Nanobody designs against a BrnT family toxin

The target was a BrnT family toxin from Pseudomonadota: MGEKIAGFDWDEGNWPKCGKHGVSLDEIEQVLRHMTFRIPDPNPGETRYRTAGRAPDGRIVFIVYTHRERDGYIYLRLISARHMHDKEVRAYEQIEKAMAKPADG

The starting nanobody, numbered sequentially along the chain, was: QVQLQESGGGLVQAGGSLRLSCAASGSGIIPLVMGWYRQAPGKQRELVAHSNLKGNTNYADSVKGRFTISRDNAKNTVYLQMNSLKPEDTAVYYCNALILDPGLFPDNYWGQGTQVTVSS

Here is the predicted structure of the unmutated complex.
Amino acid sequence: MGEKIAGFDWDEGNWPKCGKHGVSLDEIEQVLRHMTFRIPDPNPGETRYRTAGRAPDGRIVFIVYTHRERDGYIYLRLISARHMHDKEVRAYEQIEKAMAKPADG
Amino acid sequence: QVQLQESGGGLVQAGGSLRLSCAASGSGIIPLVMGWYRQAPGKQRELVAHSNLKGNTNYADSVKGRFTISRDNAKNTVYLQMNSLKPEDTAVYYCNALILDPGLFPDNYWGQGTQVTVSS
């Protein structure tokens, strides 16, 4: 089923609260718009997803998000966002390389 | 526990075809890259083909036009369709996958290998 992603779900329950780690709303939305992978978050409650992406300034943002359905449309709701630490950056660079178009040989 | 299960090898006449399958199992994983390597007796292991999650593929020159790699991402399964087989394709074929865990740390996994024998 092609999901109808209509936008982002922001309210007092997640903003400015999720900005506490210094990741801007614009960075979060850009990373989510250009998402290349998502993996289930091991949270036993609601279904949540993990993803990551590179912000315009070159730093890598780690994101946990969920879906909210309203009027037949799906909105992405941020649960948390932060910049990656050095060890995570190195792992993310392996992901970037793996997802890029392969060079010959 | 991540595991790779290969199938589809065997004995075939030159000019024939075989299809290899490899399924990755495990909870909360994403195979970023899946593919096949092969090793003939007395030779180094060589890449045959691989495919990433976006569908980008890479093939060894020796198999281009004869082998086709494909993925079923819903099943975390990769296939290698091998057509126009030659005796020099005889080797043990190993599934390989770069698999992402929920911490976003990728790691490499290998299958046990499946024998492909092409007789003339």

All structures and binding outcomes below were computed predictions, not measurements.

The first design made the binder change Lys54Leu in CDR2, where the lysine lay against target Met99. Checked in silico, it looked like a wash, and the starting nanobody remained the parent sequence. Leucine also met Met99, suggesting that either side chain supplied enough hydrocarbon for that contact. Binder Asn52 lost its hydrogen bond to the backbone of target Ala100.

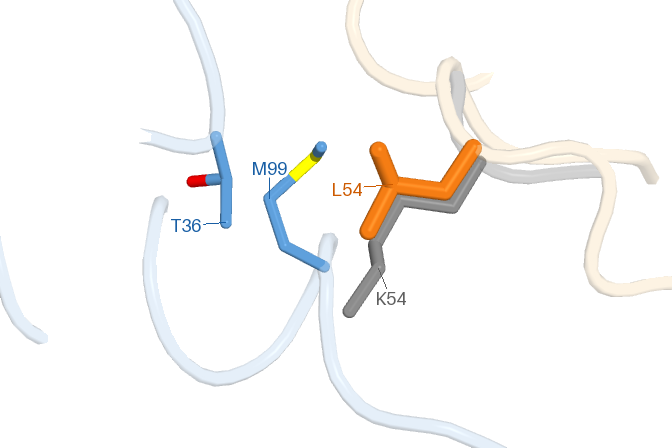
Lys54Leu beside target Thr36 and Met99, with the old side chain gray, the new one orange and target residues blue. In every panel, a dashed line is a polar contact in that particular model; the text goes by what most predictions agree on, which may be fewer bonds.

Pro102Ala changed a CDR3 proline that touched target Ile39 and Pro42 and hydrogen-bonded through its backbone to target Arg50. The change was predicted to be affinity-neutral and was not kept. Alanine gave up Ile39 but retained Pro42 and the hydrogen bond, so the proline ring appeared dispensable.

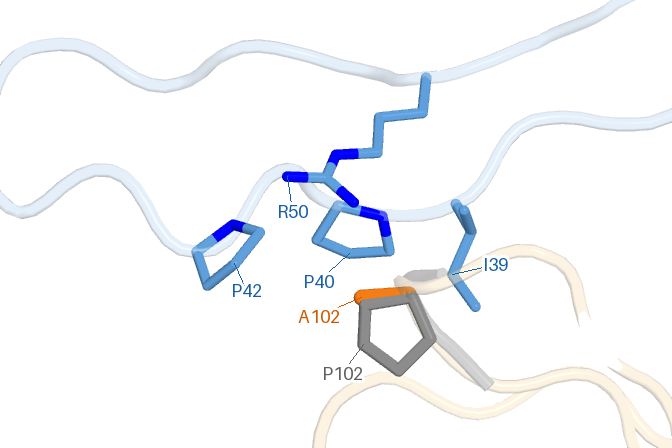
Pro102Ala with target Ile39, Pro40, Pro42 and Arg50.

Val33Phe + Asp101Thr replaced a CDR1 valine resting on target Ala98 and a CDR3 aspartate that grazed target Ile39. With both installed, the binder was expected to be far inferior to the parent sequence. No reliable complex emerged. A phenyl ring may have been too bulky against the target helix, but its effect could not be separated from the threonine's.

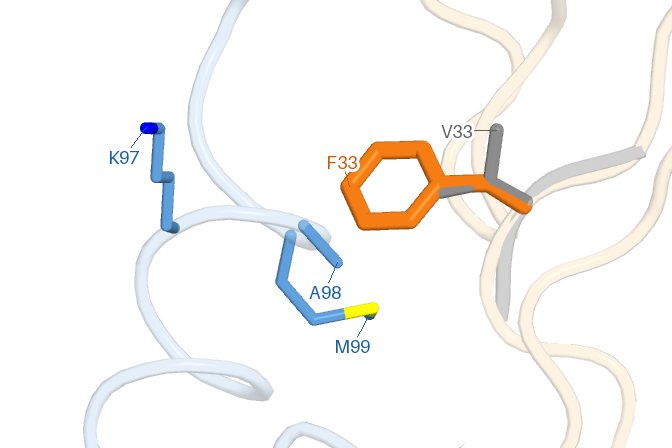
Val33Phe laid onto the parent's pose, near target Lys97, Ala98 and Met99.

Leu32Gln + Pro102Glu was built from the same parent sequence. Binder Leu32 had contacted target Ile95, Ala98 and Met99, and binder Pro102 had met target Ile39, Pro42 and Arg50. The design was modelled as a much weaker binder and could not be placed with confidence. Both changes put polar groups at largely nonpolar contacts, where shedding water was probably costly.

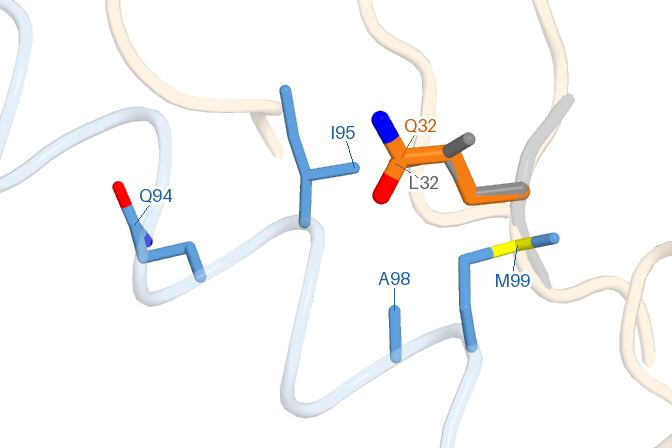
Leu32Gln laid onto the parent's pose, near target Gln94, Ile95, Ala98 and Met99.

Gly103Asp added a side chain where CDR3 only brushed target Arg50. In silico it looked like a large downgrade, and it was set aside. The model found no dependable binding orientation, so no contacts explained the result. One possibility was that this version of the loop needed glycine's backbone freedom.

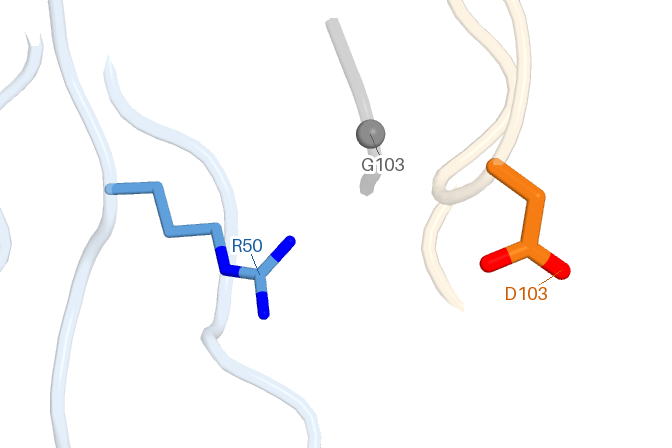
Gly103Asp laid onto the parent's pose, beside target Arg50.

Lys54Leu + Asn56Tyr + Pro102Ala combined two earlier changes, at the contacts with target Met99 and with Ile39, Pro42 and Arg50, and a new one at binder Asn56, which touched target Lys101 and Pro102. The combination was predicted to enhance affinity and became the parent sequence. Tyr56 kept the asparagine's partners and added target Ala100, Leu54 reached target Thr36 as well as Met99, and Ala102 kept only its backbone hydrogen bond. The broad tyrosine ring plausibly covered the target's C-terminal loop better, but it was never tested alone, and the two individually neutral changes may have contributed.

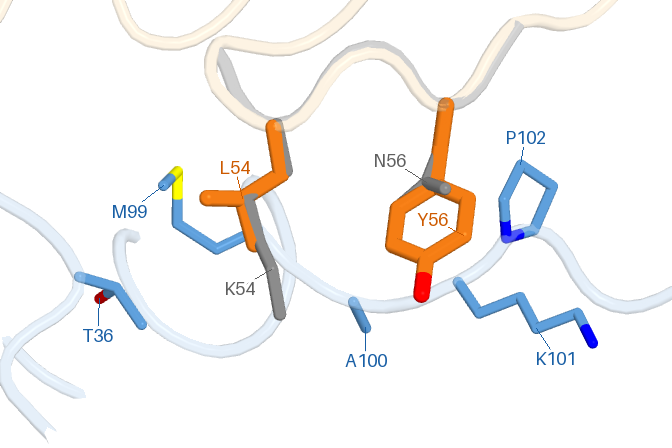
Asn56Tyr and Lys54Leu with target Thr36, Met99, Ala100, Lys101 and Pro102.

Ile29Thr + Leu32Ala + Pro106Thr came next. Binder Ile29 had skimmed target Ile39, Leu32 had covered target Ile95, Ala98 and Met99, and Pro106 had sat on target Ala91, Gln94 and Ile95. With these changes, the binder was predicted to be far inferior. It had no trustworthy pose, perhaps because two nonpolar supports on the same target helix had been disturbed at once.

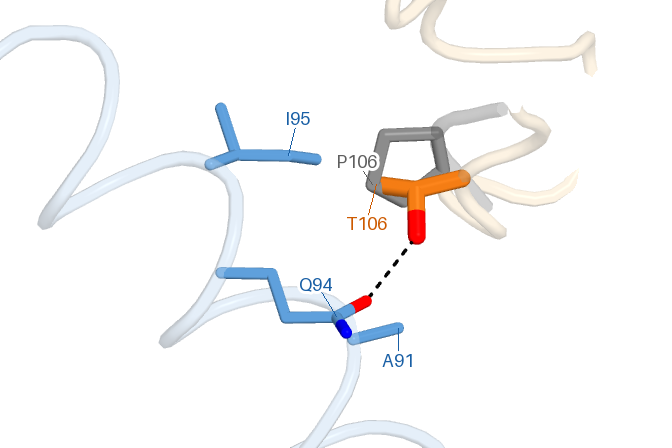
Pro106Thr with target Ala91, Gln94 and Ile95.

Tyr56Leu + Asp101Glu + Leu104Arg altered the binder's contact with target Ala100, Lys101 and Pro102, its faint contact with Ile39, and its contact with Phe37 and Phe62, respectively. Against the parent sequence, this was computed to be much the weaker binder. No convincing complex formed. Burying arginine's charge at a hydrophobic site was a plausible cause, although the other changes could have shared the blame.

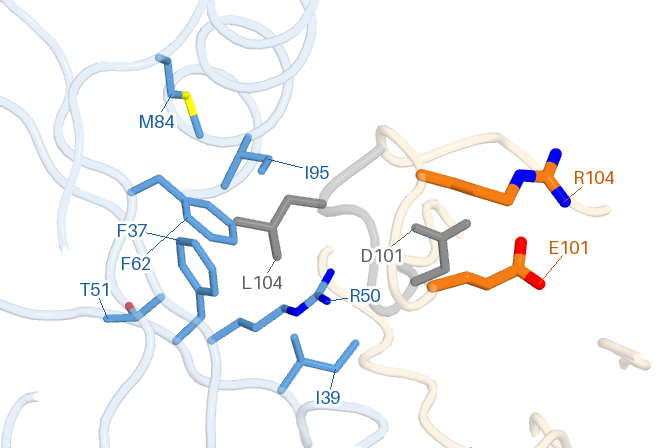
Leu104Arg and Asp101Glu laid onto the parent's pose, with target Phe37, Ile39, Arg50, Thr51, Phe62, Met84 and Ile95.

Asn58Lys changed a CDR2 residue that had no consistent target contact in this parent sequence. The computed result looked like a wash, and the change was dropped. Lysine found no lasting partner either, which probably explained the indifference.

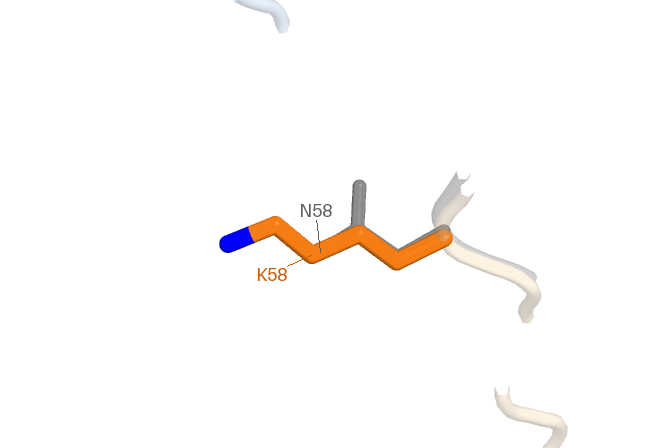
Asn58Lys, with no target residue close enough to be drawn.

Thr57Ser + Leu104Ile changed a binder threonine that lightly touched target Pro102 and the leucine seated against target Phe37 and Phe62. The pair was predicted to reduce affinity sharply. Ser57 behaved much like threonine, whereas Ile104 kept Phe62 and lost Phe37. Binder Leu100 gained target Ile39, but two hydrogen bonds disappeared: binder Asn52 to the target Met99 backbone, and the binder Ala102 backbone to target Arg50. Isoleucine branches closer to the backbone than leucine and may have shifted CDR3, though neither change was isolated.

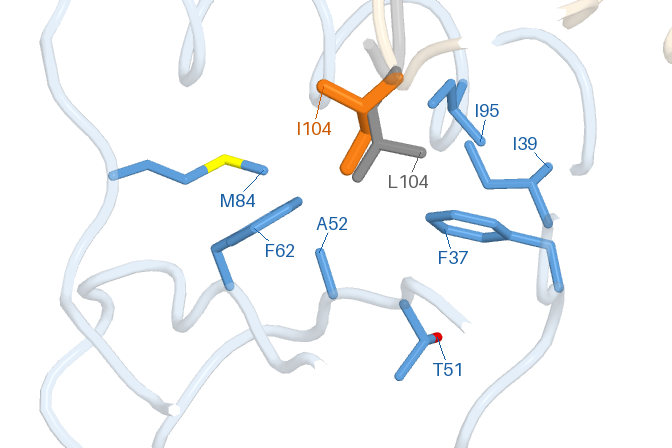
Leu104Ile with target Phe37, Ile39, Thr51, Ala52, Phe62, Met84 and Ile95.

Gly103Asp was then made in the parent sequence carrying Leu54, Tyr56 and Ala102, where the glycine again only brushed target Arg50. Checked in silico, it looked like an upgrade and was carried forward. The aspartate formed a salt bridge with Arg50. Since the same change had fared very badly in the starting nanobody, its value depended on the surrounding sequence. Replacing the adjacent proline with alanine may have let the loop accommodate aspartate, although the CDR2 changes also distinguished the two backgrounds.

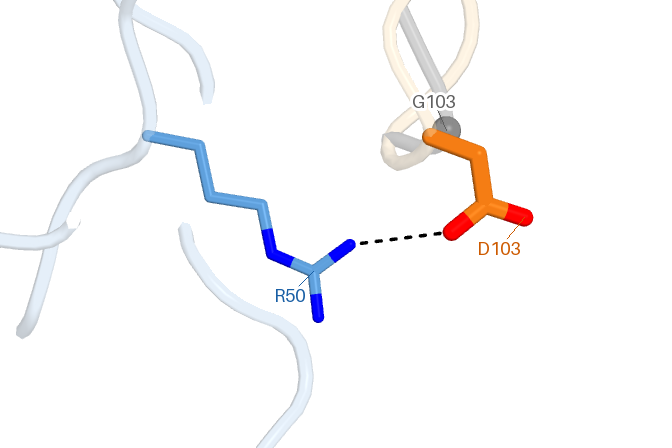
Gly103Asp beside target Arg50.

Leu100Ala + Asp101Gly trimmed a CDR3 leucine lying on target Phe37 and Ile95 and the aspartate at the edge of target Ile39. With both installed, the binder was expected to be inferior, and the parent sequence stood. Ala100 scarcely reached Ile39 and Ile95, and Gly101 stayed marginal. Binder Ile30 and Leu53 picked up target Phe37 and binder Leu104 picked up Ile39, but binder Leu32 lost target Ala98 and the salt bridge broke. A smaller side chain and a looser loop probably let the interface rearrange.

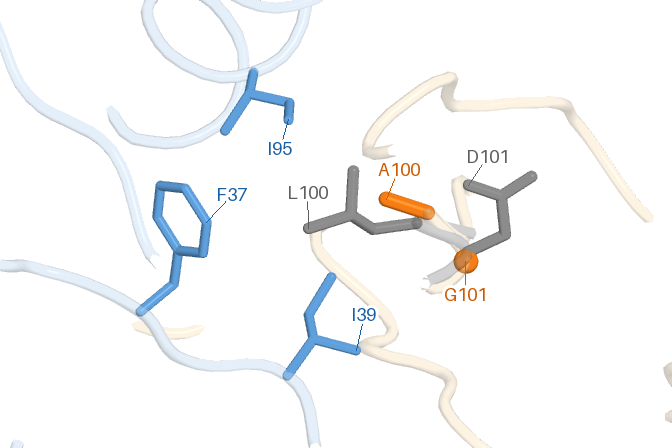
Leu100Ala and Asp101Gly with target Phe37, Ile39 and Ile95.

Gly28Phe + Ile30Leu was built in CDR1, where the glycine hardly met target Ile39 and the isoleucine contacted target Arg38 and Ile39. It was modelled as the stronger binder and became the parent sequence. Phe28 lay across target Pro40, Asp41 and Pro42, Leu30 exchanged Arg38 for target Phe37 while keeping Ile39, and binder Pro106 lost target Ile95. Aromatic rings pack well against prolines, and leucine suits a phenylalanine neighbor, so either change could have supplied the gain.

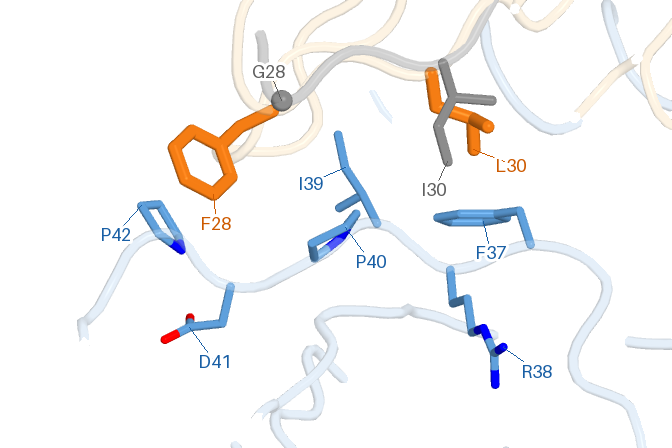
Ile30Leu and Gly28Phe with target Phe37, Arg38, Ile39, Pro40, Asp41 and Pro42.

Phe28Ile + Leu30Met + Leu104Val replaced the binder's ring on target Pro40 through Pro42, its leucine on Phe37 and Ile39, and its leucine on Phe37 and Phe62. In silico this looked like a severe downgrade. The binder could not be docked reliably. Losing the flat ring and shortening residue 104 were both plausible causes.

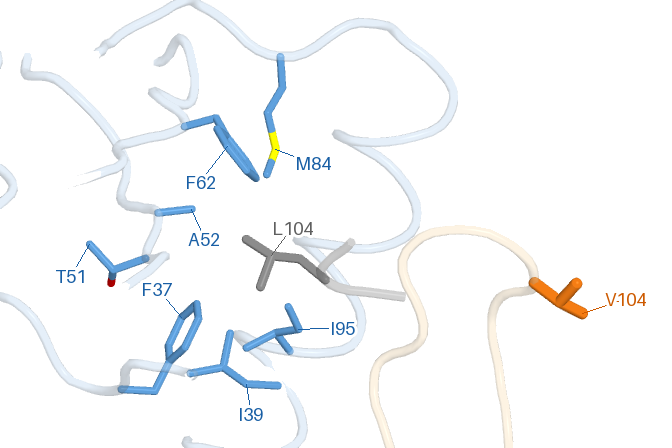
Leu104Val laid onto the parent's pose, with target Phe37, Ile39, Thr51, Ala52, Phe62, Met84 and Ile95.

Leu104Trp alone enlarged the binder residue facing target Phe37 and Phe62. It was predicted to be a strongly affinity-reducing change. Tryptophan kept both partners and added target Ile39, Arg50, Thr51, Ala52, Met84 and Ile95. However, the salt bridge from binder Asp103 vanished, binder Phe28 lost target Asp41, and binder Phe105 lost target Lys87. The indole probably overfilled the pocket, gaining contacts at the expense of the surrounding fit.

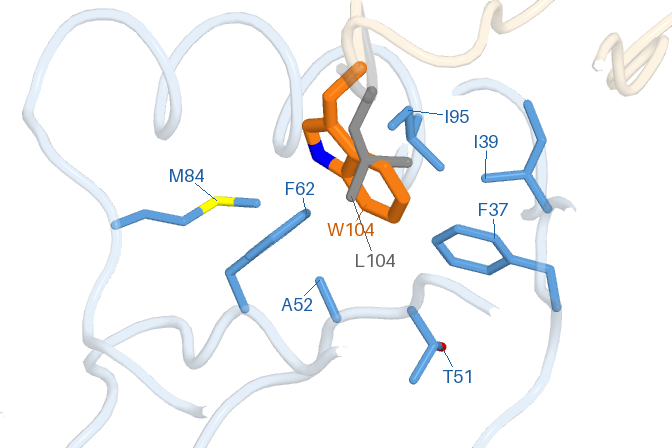
Leu104Trp with target Phe37, Ile39, Thr51, Ala52, Phe62, Met84 and Ile95.

Leu30Met + Leu100Trp + Phe105Tyr changed binder residues that had touched target Phe37 and Ile39, Phe37 and Ile95, and Lys87, Glu88 and Ala91, respectively. With all three installed, the binder was expected to be far inferior. No credible pose was found. Crowding by tryptophan near target Phe37 was one possible reason, but no single change could be blamed.

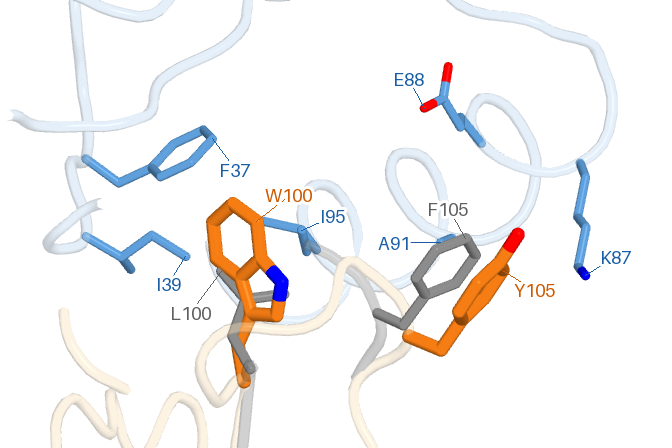
Leu100Trp and Phe105Tyr with target Phe37, Ile39, Lys87, Glu88, Ala91 and Ile95.

The best design overall carried Gly28Phe + Ile30Leu + Lys54Leu + Asn56Tyr + Pro102Ala + Gly103Asp. It had a confidently modelled interface and was predicted to bind far better than the starting nanobody.

Its sequence was: QVQLQESGGGLVQAGGSLRLSCAASGSFILPLVMGWYRQAPGKQRELVAHSNLLGYTNYADSVKGRFTISRDNAKNTVYLQMNSLKPEDTAVYYCNALILDADLFPDNYWGQGTQVTVSS

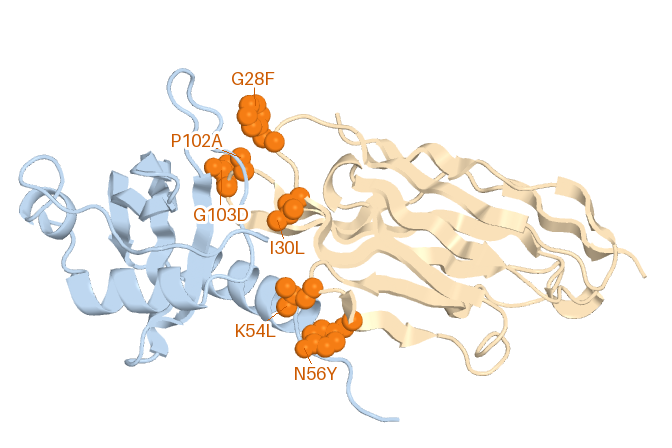
The whole final complex, with the target pale blue, the binder pale orange and side chains that differ from the start as orange spheres.

The predictions favored a mostly hydrophobic binder surface of closely fitted side chains. Binder Leu30, Leu100 and Leu104 surrounded target Phe37, while binder Leu32, Val33, Leu53, Leu54, Phe105 and Pro106 followed the helical stretch from target Lys87 to Met99. At the edges, the favored designs had aromatic rings on target loops, with binder Phe28 over Pro40 to Pro42 and binder Tyr56 over Ala100 to Pro102. The polar anchors were binder Asn52, bonded to the backbone of target Ala98 through Ala100, and the binder Ala102 backbone and Asp103 carboxylate, both on target Arg50. That aspartate was favored only once Leu54, Tyr56 and Ala102 were present.

The predictions argued most consistently for leucine at binder position 104, since every design with a charged, beta-branched or larger residue there fared far worse, though only tryptophan was tested alone. Combined changes also cautioned against a small or polar residue at binder position 32, a bulky one at 33, and a much smaller or larger one at 100. Extra packing was not favored when it came with the loss of the interactions at target Arg50.